The surface covered by this nanobody lay on a bacterial glutaminyl-tRNA synthetase, where strands bearing small hydrophobic residues adjoined a stretch rich in aspartates.

Target sequence: MRVVEASCGQCRLGLPGKDCDLAVRFDGRAYFVDGTSIDAHGDAHAKNGFCNAIRRAEVRGQVVGQRFVATHFRLLPDSTAAGH

Starting nanobody: QVQLVESGGGLVQAGGSLRLSCAASGFTSRRVYYAWYRQAPGKEREWVAAIRTRKGRIRYADSVKGRFTISRDNAKNTVYLQMNSLKPEDTAVYYCNVIQQVSGDYFKNYWGQGTQVTVSA

Backbone model:
Amino acid sequence: MRVVEASCGQCRLGLPGKDCDLAVRFDGRAYFVDGTSIDAHGDAHAKNGFCNAIRRAEVRGQVVGQRFVATHFRLLPDSTAAGH
Amino acid sequence: QVQLVESGGGLVQAGGSLRLSCAASGFTSRRVYYAWYRQAPGKEREWVAAIRTRKGRIRYADSVKGRFTISRDNAKNTVYLQMNSLKPEDTAVYYCNVIQQVSGDYFKNYWGQGTQVTVSA
Repeated sequence: MRVVEASCGQCRLGLPGKDCDLAVRFDGRAYFVDGTSIDAHGDAHAKNGFCNAIRRAEVRGQVVGQRFVATHFRLLPDSTAAGH
Repeated sequence: QVQLVESGGGLVQAGGSLRLSCAASGFTSRRVYYAWYRQAPGKEREWVAAIRTRKGRIRYADSVKGRFTISRDNAKNTVYLQMNSLKPEDTAVYYCNVIQQVSGDYFKNYWGQGTQVTVSA
């Protein structure tokens, strides 16, 4: 179980393509995520959504074929912004 | 308890077509993702295609885009991979990956035993 950066892979994490797909970044590398999707975690186009922000998530899984195959994914609150 | 049955592999000449099926059973399927991976001899397993959301959002690896089509039949808990314009480079064991959302935060990953696809020149 570890805390990683989570965001749109193509938009914010340097992965190839023209879509907005959920990805995680850790140890200096980004991976698209299997097991959950960008749509499962709120509106991607909201101010703090994955198209506009890099969030943090608690995750568990394995990298398979250059993708992160998740068994646990929990988007953490944007606590630095929660106060104001 | 969860069972994945892959079928549809075989030997085909370059330019030909095959349709793979993965029938999934033994889970209470509310939010289930399907993906296909493949592994050629001596190579790492690579992702091919996925249906990722309830709306059926679909993604393909660049190497197969335009040639392969993933689809699913939710009533049968079955995912298909229609493979057209096959090339010798597509030769691999194709694995079905099923990801079941058990709760908001937890997912179970299931892998099939694989089906062999061989594309002759």

Numbering runs sequentially along each chain, with no antibody scheme. Every structure and outcome here was computed, and none was confirmed by experiment.

At the start, the binder's CDR3 lay along target residues V69 to R74, with backbone hydrogen bonds to T71 and F73. CDR2 faced the target's D19 and D21, and framework residues rested on its V64 and R67. Each step mutated the working design, the best one found up to that point.

When N109P was modeled in CDR3, the complex was stabilized. Asparagine had packed on target V69 and hydrogen-bonded to the backbone of A70. Proline gave up that bond but packed on both V69 and T71. Its nonpolar ring probably suited this patch and may have stiffened the loop. This variant became the working design.

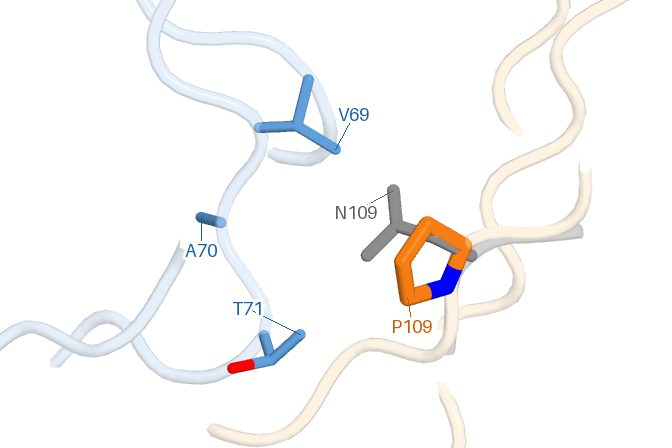
N109P beside target V69, A70 and T71, with the old side chain gray, the new one orange and target residues blue. In every panel, a dashed line is a polar contact in that particular model; some don't hold up in repeat predictions, and the text doesn't count them.

The predicted binding of Y33K/R52L/D105N fell far short of the working design's, and the variant had no reliable placement. Previously, Y33 in CDR1 had hydrogen-bonded to target D34, R52 in CDR2 had formed a salt bridge with D39, and D105 in CDR3 had packed on R74. Leucine could not supply that salt bridge, but no single cause was isolated.

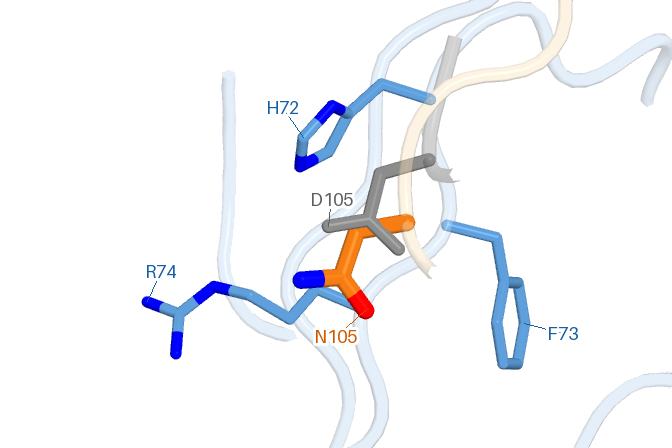
D105N near target H72, F73 and R74.

Between the working design and R52D/F107L/P109N, the better predicted binder was the working design. Aspartate at 52 kept a hydrogen bond to target S37 but lost the salt bridge to D39. In CDR3, L107 retained the backbone bond to target T71 while trading T36 for A70, and N109 only grazed its patch. Framework W111 also left target V64. Lost charge pairing and looser packing plausibly combined.

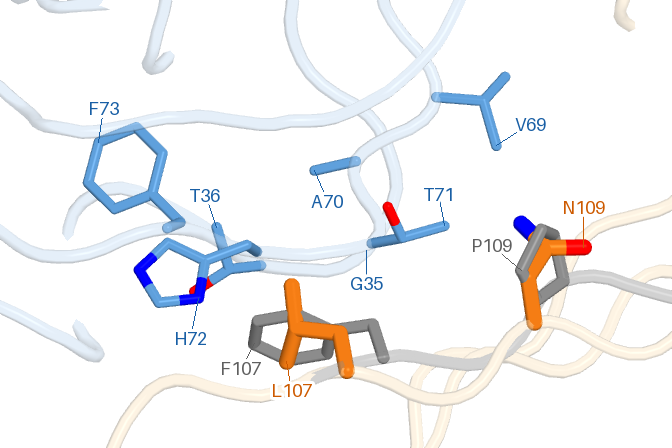
F107L and P109N near target G35, T36 and V69 to F73.

Versus the working design, Y33F/D105G/F107I was predicted to bind far worse, and its position was uncertain. Binder residues 105 and 107 had made the backbone bonds to target F73 and T71. Flexible glycine and branched isoleucine may have unsettled that pairing, while F33 lacked the hydroxyl that had been available to target D34.

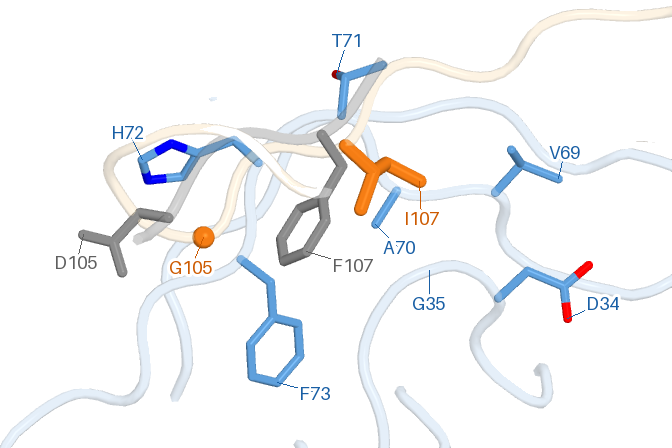
F107I and D105G, laid onto the earlier pose, near target G35, T71 and F73.

Engineered into the working design, Y33F/R57K/D105H tightened predicted binding. F33 still packed on target D34 without the hydrogen bond, so the hydroxyl appeared dispensable. In CDR2, R57 had been pairing with target D21 and D39, whereas K57 paired with D19 and D21. H105 kept aspartate's contacts and added a hydrogen bond to the backbone of target F73, one possible source of the gain. All three mutations were carried forward.

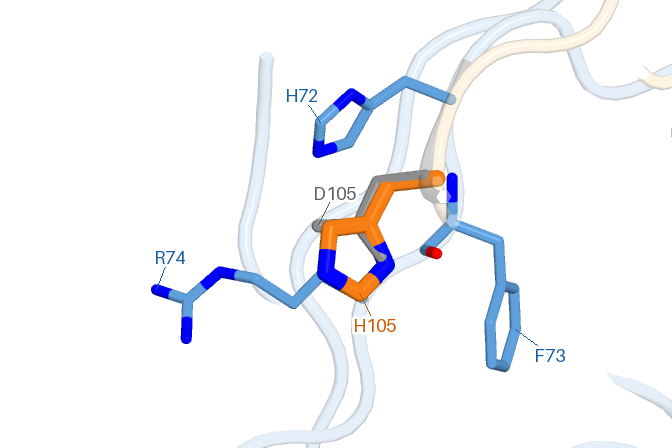
D105H beside target H72, F73 and R74.

When S29F/Y34M/R52H/N97E was modeled, the complex was stabilized. The binder's CDR1 positions 29 and 34 made no steady contact before or after. R52 by then only brushed target S37, and histidine lightly touched V33, T36, S37 and R67. In CDR3, E97 packed on target D34 despite their like charges, where asparagine had made no lasting contact. These contacts did not explain the gain, and all four mutations joined the working design.

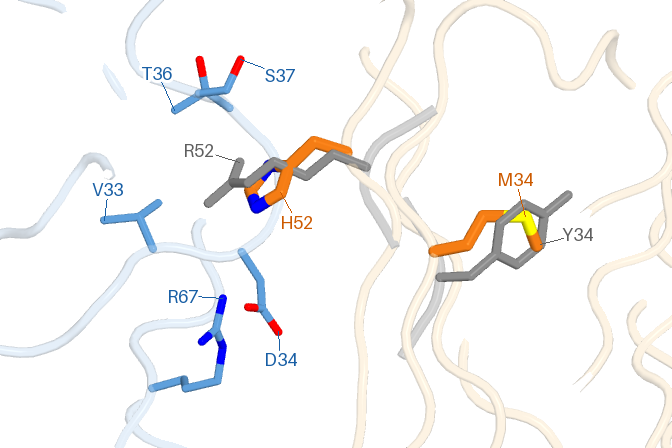
R52H and Y34M with target V33, D34, T36, S37 and R67.

In prediction, R59K/E97H/Y106L/P109M greatly underperformed the working design. K59 in CDR2 kept arginine's salt bridges to target D19 and D21 but not its packing on D19. H97 barely reached target D34, and binder K55 lost its salt bridge to D39. In CDR3, L106 gained packing on target H72 and M109 retained proline's partners. Weaker contact with the aspartates may have outweighed that gain.

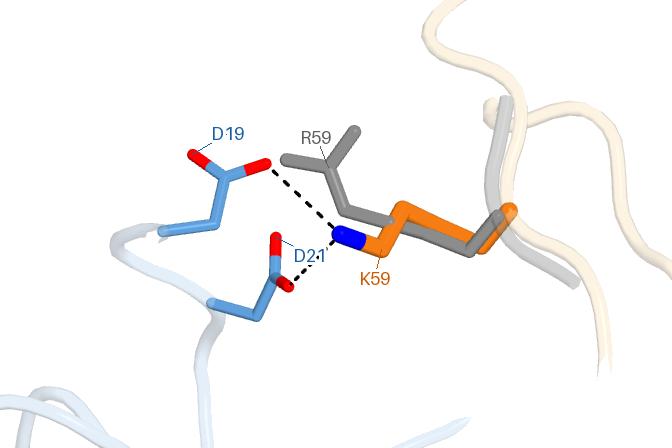
R59K facing target D19 and D21.

Of the working design and H52R/K55R/R59F/E97P, the former was the better predicted binder by far. In CDR2, R52 gained a salt bridge to target D21 and R55 kept the one to D39. F59, however, merely packed on D21, and P97 lost contact with target D34. Positive charge elsewhere in the loop apparently did not make up for the losses.

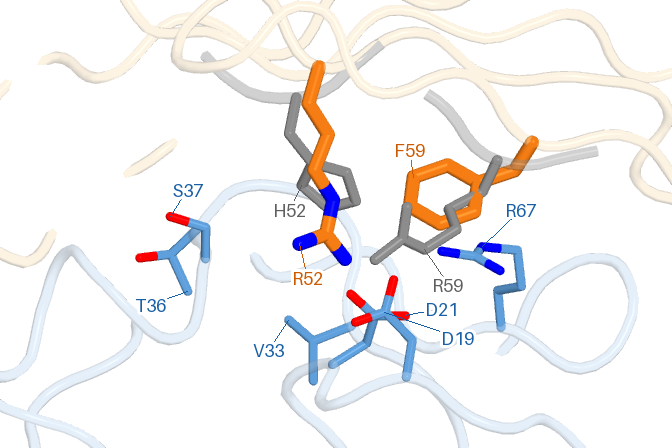
H52R and R59F near target D19, D21, S37 and R67.

Against the working design, F29S/K57R/F107L was expected to bind far worse, with no dependable pose. Binder F29 had made no steady contact and K57 had by then only skimmed target I38, whereas F107 had covered G35, T36 and T71. Losing that ring was a plausible cause, although leucine had held a pose there in an earlier step.

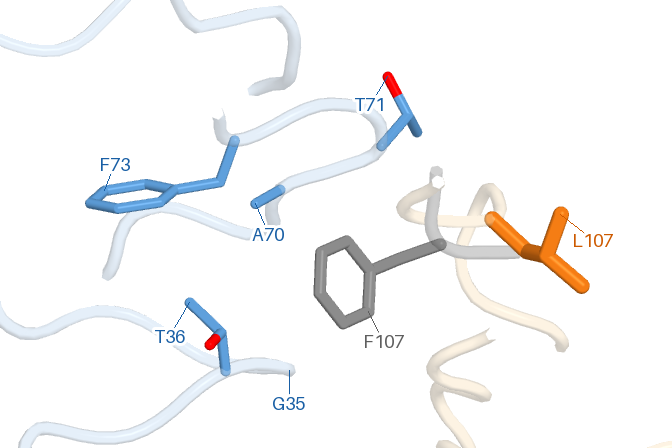
F107L, laid onto the earlier pose, near target G35, T36 and T71.

Introduced together, the CDR3 mutations E97D/I99F/Y106H greatly loosened predicted binding. The shorter D97 stayed near the like charge of target D34 but no longer packed on it. F99 added target V69 to isoleucine's partners, D34 and G35, while H106, like tyrosine, made only glancing contact. Binder W111 lost target V64, suggesting that the bulkier ring at 99 shifted the fit.

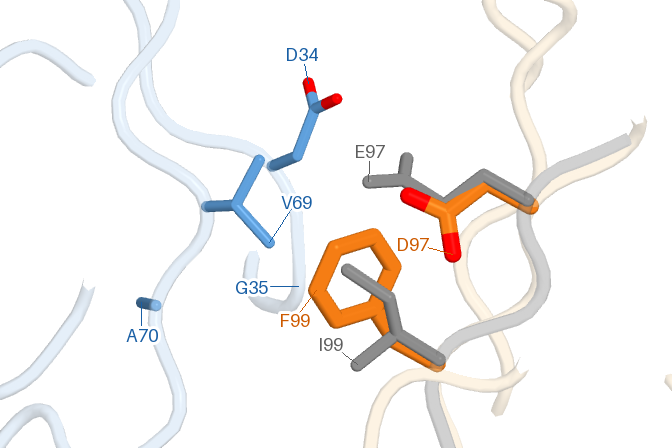
I99F and E97D near target D34, G35 and V69.

When T53F/K57R/I99V/G104S was modeled, the complex was strongly destabilized and no trustworthy arrangement emerged. T53 in CDR2 had grazed target G35 and S37, K57 had grazed I38, and G104 in CDR3 had grazed F73. Larger residues may have crowded these margins, or valine may have been too short to replace I99 against target D34 and G35.

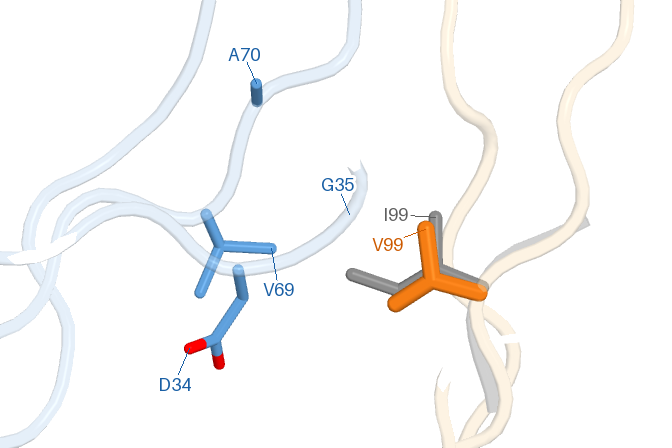
I99V, laid onto the earlier pose, near target D34, G35 and V69.

The I99L variant's predicted binding fell far below that of the working design. Leucine still packed on target D34 and G35 and also reached V69, but binder K55 stopped packing on target D39, and E97 on D34. Since leucine and isoleucine are isomers, this lone mutation suggested that branching at 99 mattered for seating other residues.

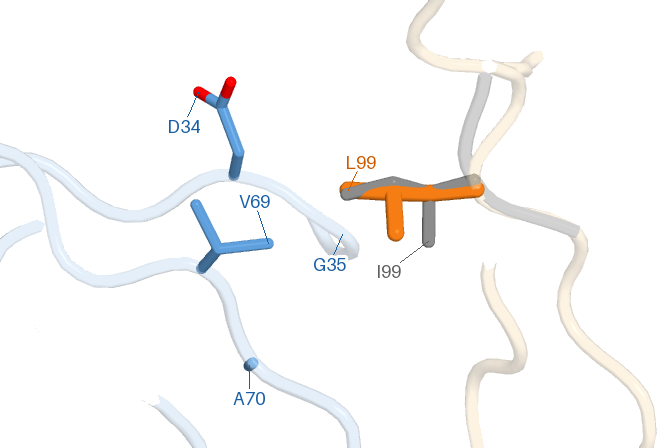
I99L beside target D34, G35 and V69.

Compared with R59Y/E97W/I99L/Y106R, the working design was much the better predicted binder. The variant had no credible pose. It included the already costly I99L, removed the charge that R59 had offered target D19 and D21, and put a bulky ring at 97, formerly against D34. The role of R106, replacing a tyrosine that had brushed target T71, was unclear.

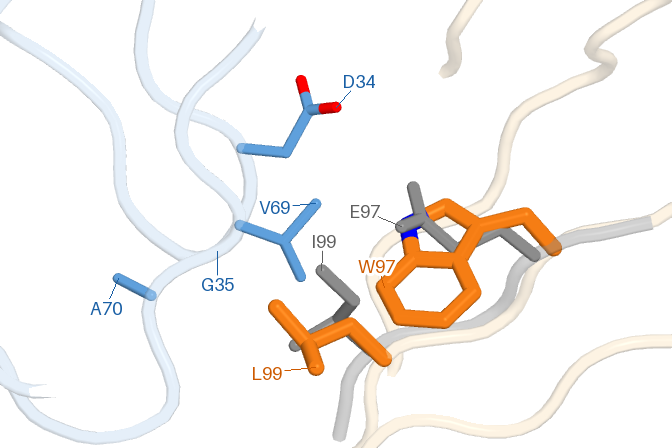
I99L and E97W near target D34, G35 and V69.

Relative to the working design, F33A/R59H/E97Y bound far worse in the model. Alanine lost the ring's packing on target D34 and G35, and binder I99 also came off D34. H59 offered a hydrogen bond to target D21 in place of arginine's salt bridges. Y97 packed on target D34 and V69 without charge repulsion, which seemingly could not compensate.

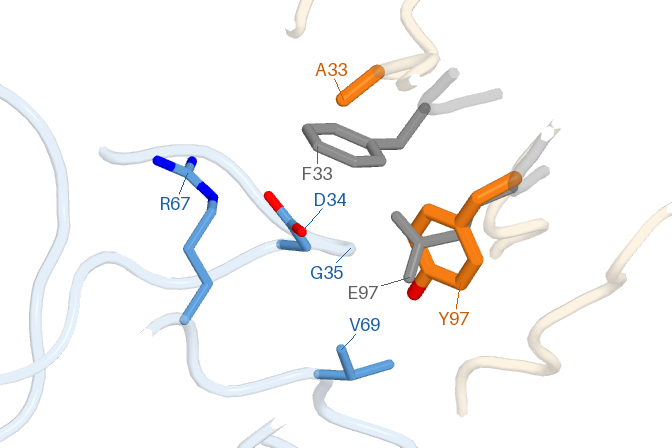
E97Y and F33A near target D34, G35 and V69.

Built into the working design, F33Y/I99D/Y106L/P109V sharply weakened predicted binding and left the pose unresolved. Aspartate put a negative charge where I99 had packed on target D34, a likely source of repulsion. Valine also replaced the proline on target V69 and T71, and the effects of Y33 and L106 could not be separated.

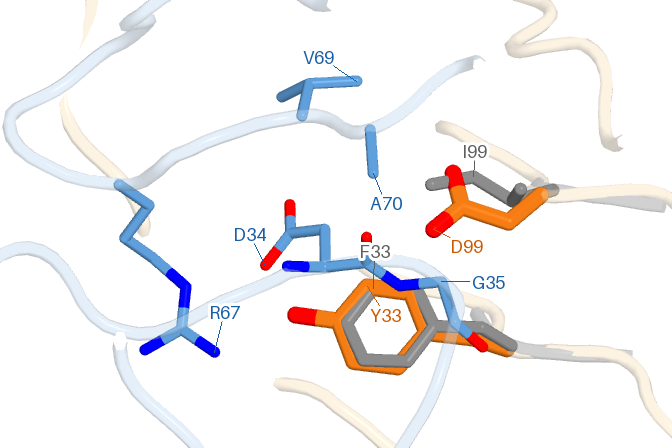
F33Y and I99D, laid onto the earlier pose, near target D34, G35 and V69.

When F33Y/H52D/E97N/H105R was modeled, the complex was greatly destabilized. Y33 regained its hydrogen bond to target D34, but N97 lost touch with that residue and D52 only skimmed S37. R105 kept the backbone bond to target F73 and added packing on H72, yet brought its positive charge close to R74. That repulsion may have contributed.

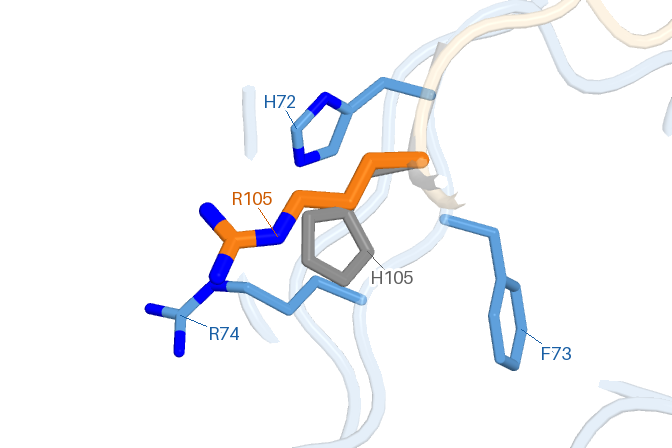
H105R beside target H72, F73 and R74.

The best design overall carried S29F/Y33F/Y34M/R52H/R57K/N97E/D105H/N109P. It had a confidently modeled interface and was predicted to bind far better than the starting nanobody.

Final sequence: QVQLVESGGGLVQAGGSLRLSCAASGFTFRRVFMAWYRQAPGKEREWVAAIHTRKGKIRYADSVKGRFTISRDNAKNTVYLQMNSLKPEDTAVYYCEVIQQVSGHYFKPYWGQGTQVTVSA

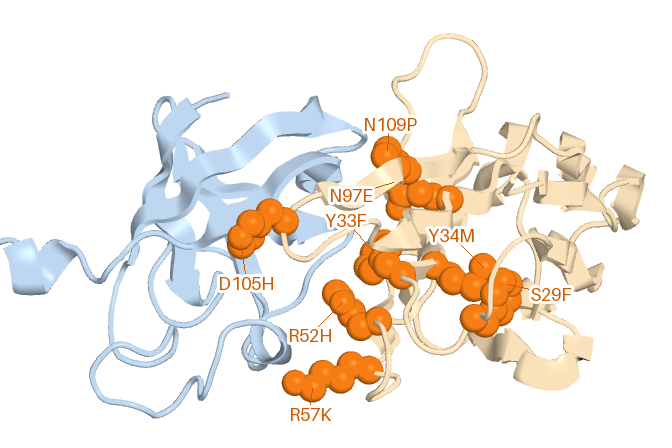
The final complex, with the target pale blue, the binder pale orange and side chains that differ from the start as orange spheres.

The predictions favored a CDR3 paired with the backbone of target T71 and F73 through binder F107 and H105, with proline at 109 against target V69 and T71. Over target D34 and G35, they favored an aromatic ring at 33 and isoleucine at 99. The target's aspartates suited positive side chains, R59 for D19 and D21 and K55 for D39. Framework Y37, R45, W47 and W111 completed the interface around target D34, V64, G65 and R67. Glutamate at 97 was also preferred, despite its charge, though it was never tested alone.

The clearest change to avoid was reshaping I99, where even leucine was predicted to be costly. With less certainty, since they came in groups, the predictions also disfavored replacing R59, removing the rings at 33 or 107, and placing arginine at 105 beside target R74.